# Nanobody edits against a Rap1a/Tai family immunity protein

The target is a Rap1a/Tai family immunity protein from Enterobacterales.

Target sequence: MNMKRFLFFVGIFAFSFAVNAKSTNGNDLYDWSKSSDRMLNSRSGDDESFKSGLYMGYVTGAVDIMYVSGMICPPENATSGQMLDVVKLYLENHPERRADGASLIMNAALRSAFPCKK

Starting nanobody, numbered sequentially rather than by an antibody scheme: QVKLEESGGGLVQAGGSLRLSCAASGRTFSIKAMGWFRQTPGKERELVAAIITSDGITHYADSVKGRFTISRDNAKSTVYLQMNSLKPEDTAVYYCAALASSSPKVYWGPGTQVTVSS

Predicted starting complex, target first:
Amino acid sequence: MNMKRFLFFVGIFAFSFAVNAKSTNGNDLYDWSKSSDRMLNSRSGDDESFKSGLYMGYVTGAVDIMYVSGMICPPENATSGQMLDVVKLYLENHPERRADGASLIMNAALRSAFPCKK
Amino acid sequence: QVKLEESGGGLVQAGGSLRLSCAASGRTFSIKAMGWFRQTPGKERELVAAIITSDGITHYADSVKGRFTISRDNAKSTVYLQMNSLKPEDTAVYYCAALASSSPKVYWGPGTQVTVSS
């Protein structure tokens, strides 16, 4: 997958390839999602704490926005840890999607797991 | 390579505020995220706050939530940590960190001392 598919769906060229920072993608999220497991098996905790914090921040932020926007309908008892696990499992099961932008990954994973009834 | 320089540390009374800055130079386009860690003598370094450079998504340690705010200026490749309602237990050396895009590399600044007197 490449950036041309995003440009097709967005239709605006305002921020073409002159931007300074590369967008977060599924490979970044996948690497970050594994940091808690690596911390249990490794003493490089500073780097793993950094990555784990980024993963948690990304997923919880996306869930908050998507929930308030009515894009997902998790059950009342759903937990933040459950949301983290849903996204991690999606990334594990879809290695072919990891080059996609992180927002597309969030959308695919969370809406599939927590669809609204209509 | 990436080089990080912190500033803004110092001595402040409990209840006071400080603003830390961290400027990144070198191959800054490779930076995916930046953050702040802190360390007291004899203890492990702990993540305080992190921000994703492309999306601005943030994560905070529970001990600082609601008191500290991380922000960024991508044009200057600089992140800030606004520290309000400081407590003596916030006393530590604060380290800026940057996560690079093409490697599991994390870059560290030399650190800046923050001392909160009662």
């Amino acid at each position: 997958m490449n950036m041309k598919r995003f440009l097709f769906f967005v239709g605006i060229f305002a921020f073409s390839f002159a931007v300074n920072a590369k967008s977060t993608n599924g490979n970044d999220l996948y690497d970050w999602s594994k940091s808690s497991d690596r911390m249990l098996n490794s003493r490089s905790g500073d780097d793993e704490s950094f990555k784990s914090g980024l993963y948690m921040g990304y997923v919880t932020g996306a869930v908050d926005i998507m929930y308030v926007s009515g894009m997902i309908c998790p059950p009342e008892n759903a937990t933040s840890g459950q949301m983290l696990d849903v996204v991690k499992l999606y990334l594990e099961n879809h290695p072919e999607r990891r080059a996609d932008g992180a927002s597309l990954i969030m959308n695919a994973a969370l809406r599939s797991a927590f669809p609204c009834k209509k | 390579q990436v080089k990080l320089e912190e500033s803004g540390g110092g001595l402040v009374q409990a209840g006071g505020s400080l603003r830390l800055s961290c400027a990144a130079s070198g191959r800054t386009f490779s930076i995916k995220a930046m953050g702040w860690f802190r360390q007291t003598p004899g203890k492990e370094r702990e993540l305080v706050a992190a921000i994703i450079t492309s999306d601005g998504i943030t994560h905070y340690a529970d001990s600082v939530k609601g008191r500290f705010t991380i922000s960024r200026d991508n044009a200057k490749s600089t992140v800030y940590l606004q520290m309000n309602s400081l407590k003596p237990e916030d006393t530590a050396v604060y380290y800026c960190a940057a996560l690079a895009s093409s490697s599991p590399k994390v870059y560290w600044g030399p650190g800046t001392q923050v001392t909160v007197s009662s």

Every structure and binding effect here is a computed estimate, and none has been measured.

## Trial 1: A33L

Problem: What happens when Ala33, in the nanobody's CDR1, becomes leucine?

Solution: Predicted binding is weaker. Neither version has a reliable placement on the target, so contacts cannot explain the difference. The starting sequence remains the working design.

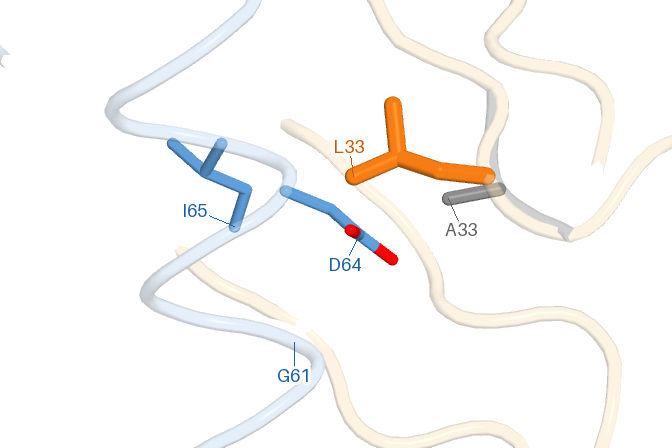
A33L near target Gly61, Asp64 and Ile65, with the old binder laid onto the new pose, the old side chain gray, the new one orange and target residues blue. These views use one predicted model apiece and draw its polar contacts as dashes; the text counts only contacts that most of the models share.

## Trial 2: I57F

Problem: How does the nanobody fare with phenylalanine replacing Ile57 in CDR2?

Solution: The edit is predicted to strengthen binding greatly. The previously uncertain complex takes a definite arrangement, with Phe57 against target Gly57, Tyr58, Gly61, Ala62 and Ile65. Glycine and alanine leave a shallow patch on a helix, which a broad, flat ring probably covers well. I57F enters the working design.

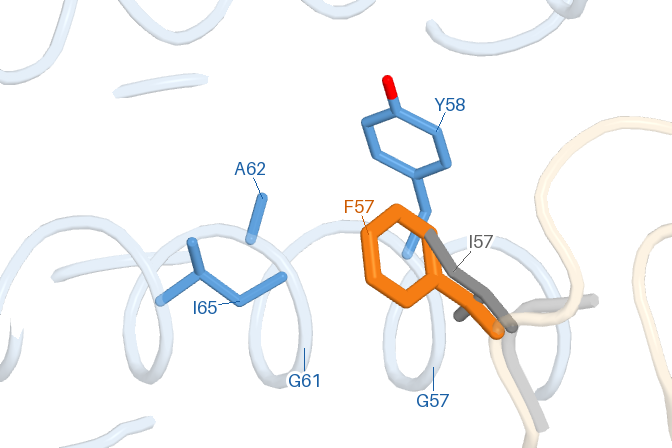
I57F with target Gly57, Tyr58, Gly61, Ala62 and Ile65.

## Trial 3: H59Q

Problem: What follows from exchanging His59 in CDR2 for glutamine?

Solution: Predicted binding is much weaker. His59 rests on target Gly53 and Met56, whereas the glutamine variant cannot be placed reliably. A flexible amide may be a poor substitute for a ring lying against the helix. His59 stays.

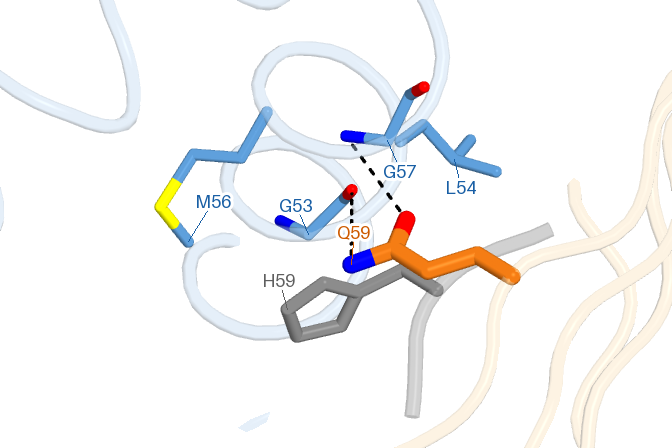
H59Q with target Gly53, Leu54, Met56 and Gly57.

## Trial 4: G35S

Problem: What is the effect of serine in place of Gly35 in CDR1?

Solution: It is predicted to impair binding severely. Gly35 only grazes target Phe50, and with serine the model finds no dependable binding mode. Having no side chain may be what leaves room for the target's ring. Gly35 is kept.

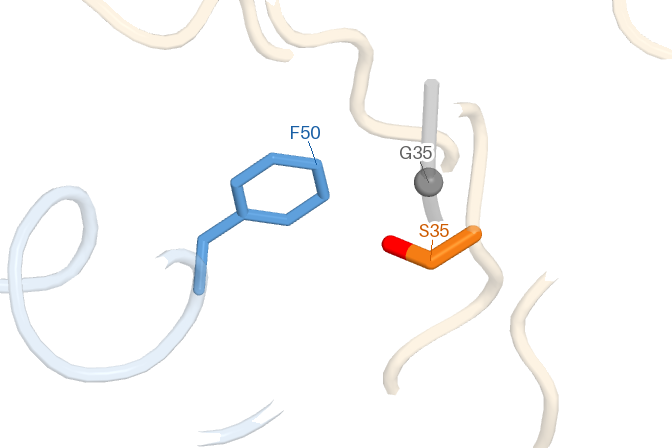
G35S with target Phe50.

## Trial 5: A100L

Problem: How does changing Ala100 in CDR3 to leucine affect the design?

Solution: It scores above the working design in predicted binding. Neither side chain touches the target consistently. Elsewhere, nanobody Ile52 gains contact with target Leu54 and the backbone of nanobody Pro104 hydrogen-bonds to target Lys51, while nanobody Leu99 leaves target Phe50. The benefit may be indirect, through the loop's shape. A100L is carried forward.

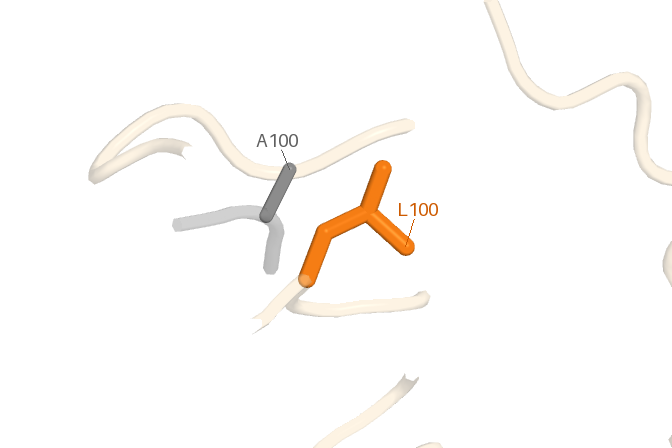
A100L, with no target residue near enough to draw.

## Trial 6: I52F

Problem: What does phenylalanine do in place of Ile52 in CDR2?

Solution: The edit is computed to be highly unfavorable. Ile52 nestles against target Trp32, Leu54 and Tyr58, but the Phe52 complex is poorly defined. This hydrophobic cluster probably lacks room for a larger, rigid ring. Ile52 remains.

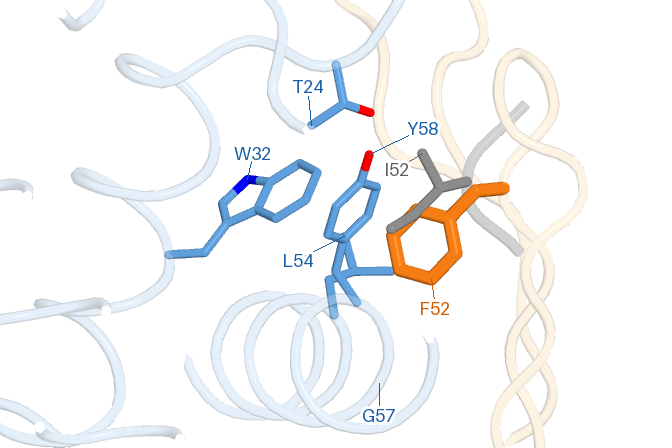
I52F with target Thr24, Trp32, Leu54, Gly57 and Tyr58.

## Trial 7: D55W

Problem: What happens if Asp55 in CDR2 becomes tryptophan?

Solution: Predicted binding is far weaker. Asp55 hydrogen-bonds to target Thr24 and leans on target Tyr58, and with tryptophan no trustworthy arrangement emerges. Losing the hydrogen-bond acceptor, adding bulk, or both could be responsible. The edit is dropped.

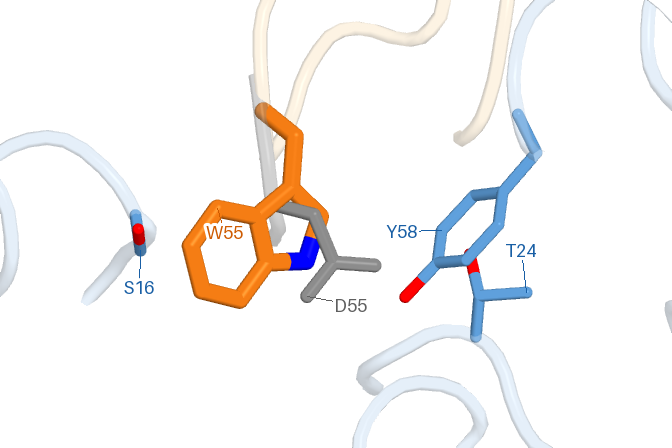
D55W with target Ser16, Thr24 and Tyr58.

## Trial 8: A97D

Problem: How does the design respond to aspartate replacing Ala97 in CDR3?

Solution: Predicted binding is about the same. Both residues touch target Phe50. With aspartate, nanobody Ala33 and Leu99 also reach Phe50, and Leu99 meets target Lys51, yet the extra contacts bring no clear advantage. The working design keeps Ala97.

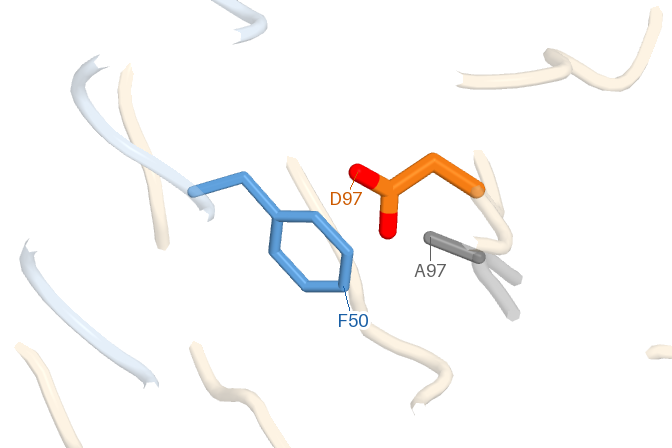
A97D with target Phe50.

## Trial 9: A33I

Problem: What comes of putting isoleucine at Ala33 in CDR1?

Solution: This is predicted to weaken binding sharply. Ala33 sits against target Leu54, while the isoleucine variant has no settled position. Leucine also fared worse here in trial 1, suggesting that the space suits a small side chain. Ala33 stays.

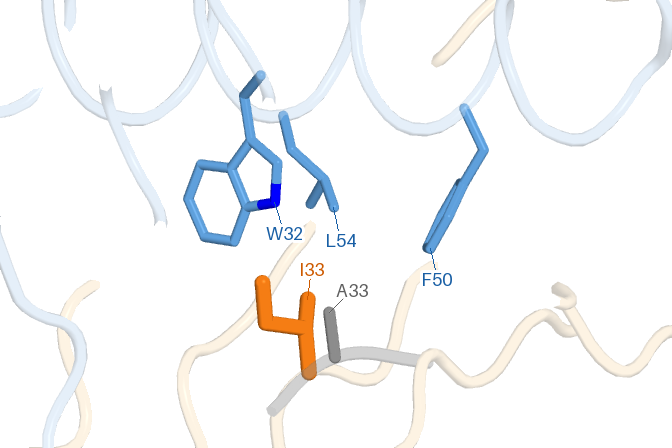
A33I with target Trp32, Phe50 and Leu54.

## Trial 10: V106L

Problem: What results from lengthening Val106 in CDR3 to leucine?

Solution: Predicted binding is stronger. Leu106 keeps valine's contacts with target Asp47 and Phe50, reaches target Asp46, and adds a backbone hydrogen bond to Asp47. Nanobody Ala33 and Leu99 gain contact with Phe50, while Ala97 loses it and Pro104 gives up its bond to target Lys51. The longer side chain probably fits this end of the helix better. V106L joins the working design.

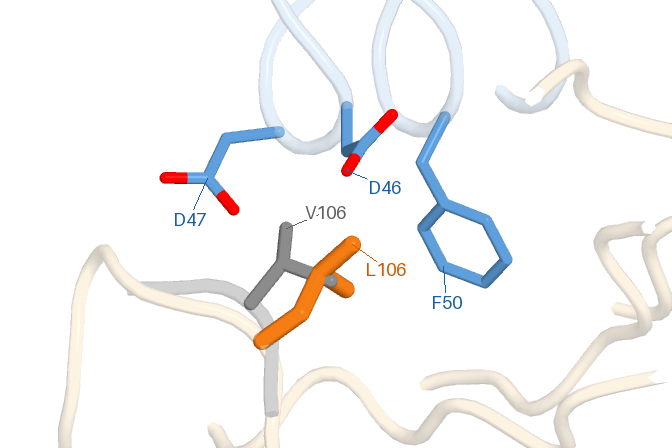
V106L with target Asp46, Asp47 and Phe50.

## Trial 11: F29Y

Problem: What is the effect of turning Phe29 in CDR1 into tyrosine?

Solution: Predicted binding is essentially unchanged. Phe29 just brushes target Lys22, and tyrosine brushes both Lys22 and Asn20. The added hydroxyl apparently finds little to do at this edge of the interface. Phe29 is retained.

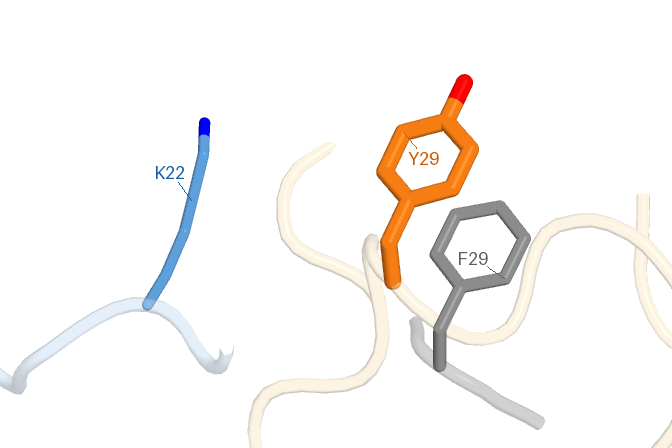
F29Y with target Lys22.

## Trial 12: F57I

Problem: With Leu100 and Leu106 present, what happens when Phe57 in CDR2 reverts to isoleucine?

Solution: The reversion is predicted to impair binding. Phe57 covers target Tyr58, Gly61, Ala62 and Ile65, but isoleucine reaches only target Gly57 and Tyr58. Nanobody Ile52 also loses target Leu54, and nanobody Asp55 loses target Tyr58. The ring thus seems both to span more of the helix and to help seat its CDR2 neighbors. Phe57 stays.

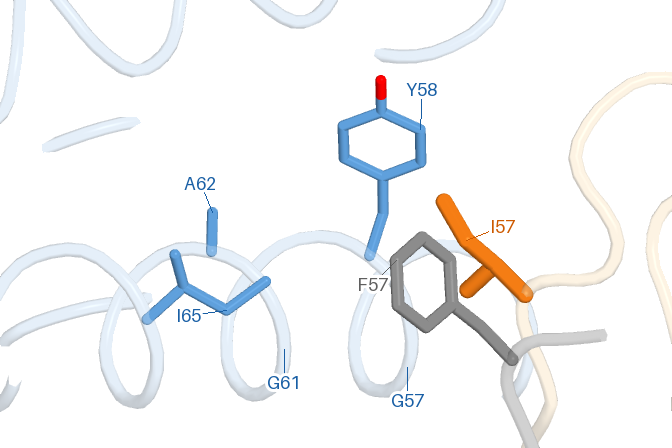
F57I with target Gly57, Tyr58, Gly61, Ala62 and Ile65.

## Trial 13: S102G

Problem: How does glycine compare with Ser102 in CDR3?

Solution: The edit is computed to be roughly neutral. Neither residue makes lasting contact with the target, which probably explains why removing the side chain matters little. Ser102 is kept.

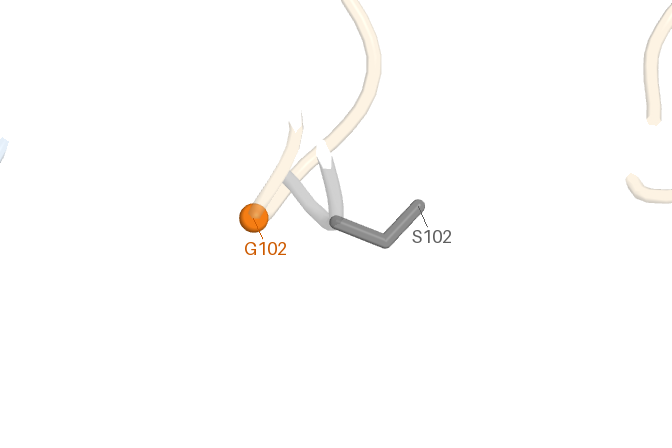
S102G, with no target residue near enough to draw.

## Trial 14: L106H

Problem: What follows when histidine replaces Leu106 in CDR3?

Solution: It scores far below the working design in predicted binding. His106 still touches target Asp47 and Phe50 and makes its own hydrogen bond to Asp47, but leucine's backbone bond and its contact with target Asp46 are gone. Nanobody Ala97 regains Phe50. The contacts only partly explain so large a drop, though a polar ring may suit the spot beside Phe50 less well than an aliphatic chain. Leu106 remains.

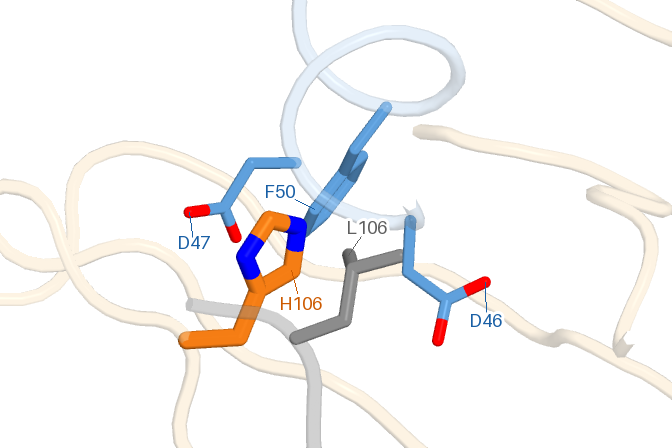
L106H with target Asp46, Asp47 and Phe50.

## Trial 15: L99R

Problem: How does the design fare with arginine in place of Leu99 in CDR3?

Solution: The edit is computed to be strongly unfavorable. Leu99 lies against target Trp32, Phe50 and Lys51. Arginine forms a salt bridge with target Asp47 and still touches the latter two, but it loses Trp32 and brings positive charge close to Lys51. The nanobody shifts: its Ala33 leaves Phe50, its Asp55 loses the hydrogen bond to target Thr24, and its Leu106 loses the backbone bond to Asp47. Repulsion and poorer hydrophobic packing likely outweigh the salt bridge. The edit is discarded.

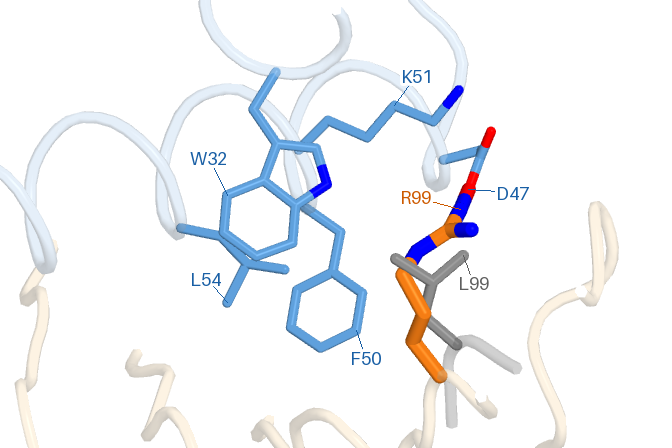
L99R with target Trp32, Asp47, Phe50, Lys51 and Leu54.

## Trial 16: L99M

Problem: What does methionine do in place of Leu99 in CDR3?

Solution: Predicted binding stays about level. Met99 preserves the contacts with target Trp32, Phe50 and Lys51 and adds target Leu54. Nanobody Lys32 gains contact with Trp32, while nanobody Leu106 loses its backbone bond to target Asp47. The site appears to accept either uncharged, hydrophobic chain. Leu99 stays.

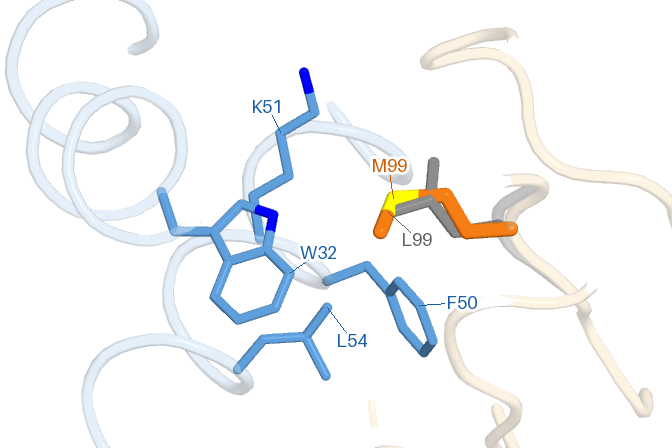
L99M with target Trp32, Phe50, Lys51 and Leu54.

## The resulting design

The best design carries I57F, A100L and V106L. Its predicted binding is far stronger than that of the starting nanobody, and its interface is modelled with confidence.

Final sequence: QVKLEESGGGLVQAGGSLRLSCAASGRTFSIKAMGWFRQTPGKERELVAAIITSDGFTHYADSVKGRFTISRDNAKSTVYLQMNSLKPEDTAVYYCAALLSSSPKLYWGPGTQVTVSS

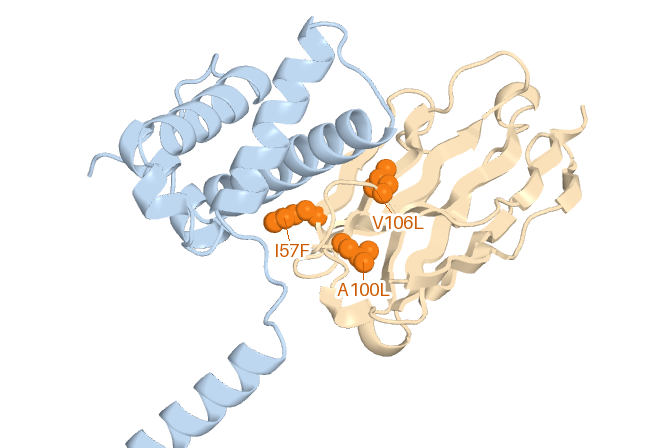
The whole final complex, with the target pale blue, the binder pale orange and the side chains that differ from the start as orange spheres.

## What this target wants from a binder

The predictions favor close, largely hydrophobic packing along the target's helical surface from Asp46 to Ile65. In CDR2, they favor phenylalanine at 57 over the patch around target Gly61, histidine at 59 against target Gly53 and Met56, and isoleucine at 52 beside target Trp32, Leu54 and Tyr58.

Target Phe50 is a hub, touched by nanobody Ala33, Phe37, Leu47, Ala50, Leu99 and Leu106. Around it, the predictions favor keeping Ala33 and Gly35 small, with leucine or methionine at 99 and leucine at 106. Leucine at 100 also helps, apparently indirectly.

Polar contacts line the edges. Nanobody Asp55 hydrogen-bonds to target Thr24. Nanobody Lys32 pairs with target Asp28 and the Ser23 backbone, and framework Arg45 pairs with target Asp46, which framework Trp108 also touches, though none of these three nanobody residues was varied.

The predictions disfavor extra bulk at nanobody positions 33, 35, 52 and 55, glutamine at 59, histidine at 106, and a positive charge at 99 beside target Lys51.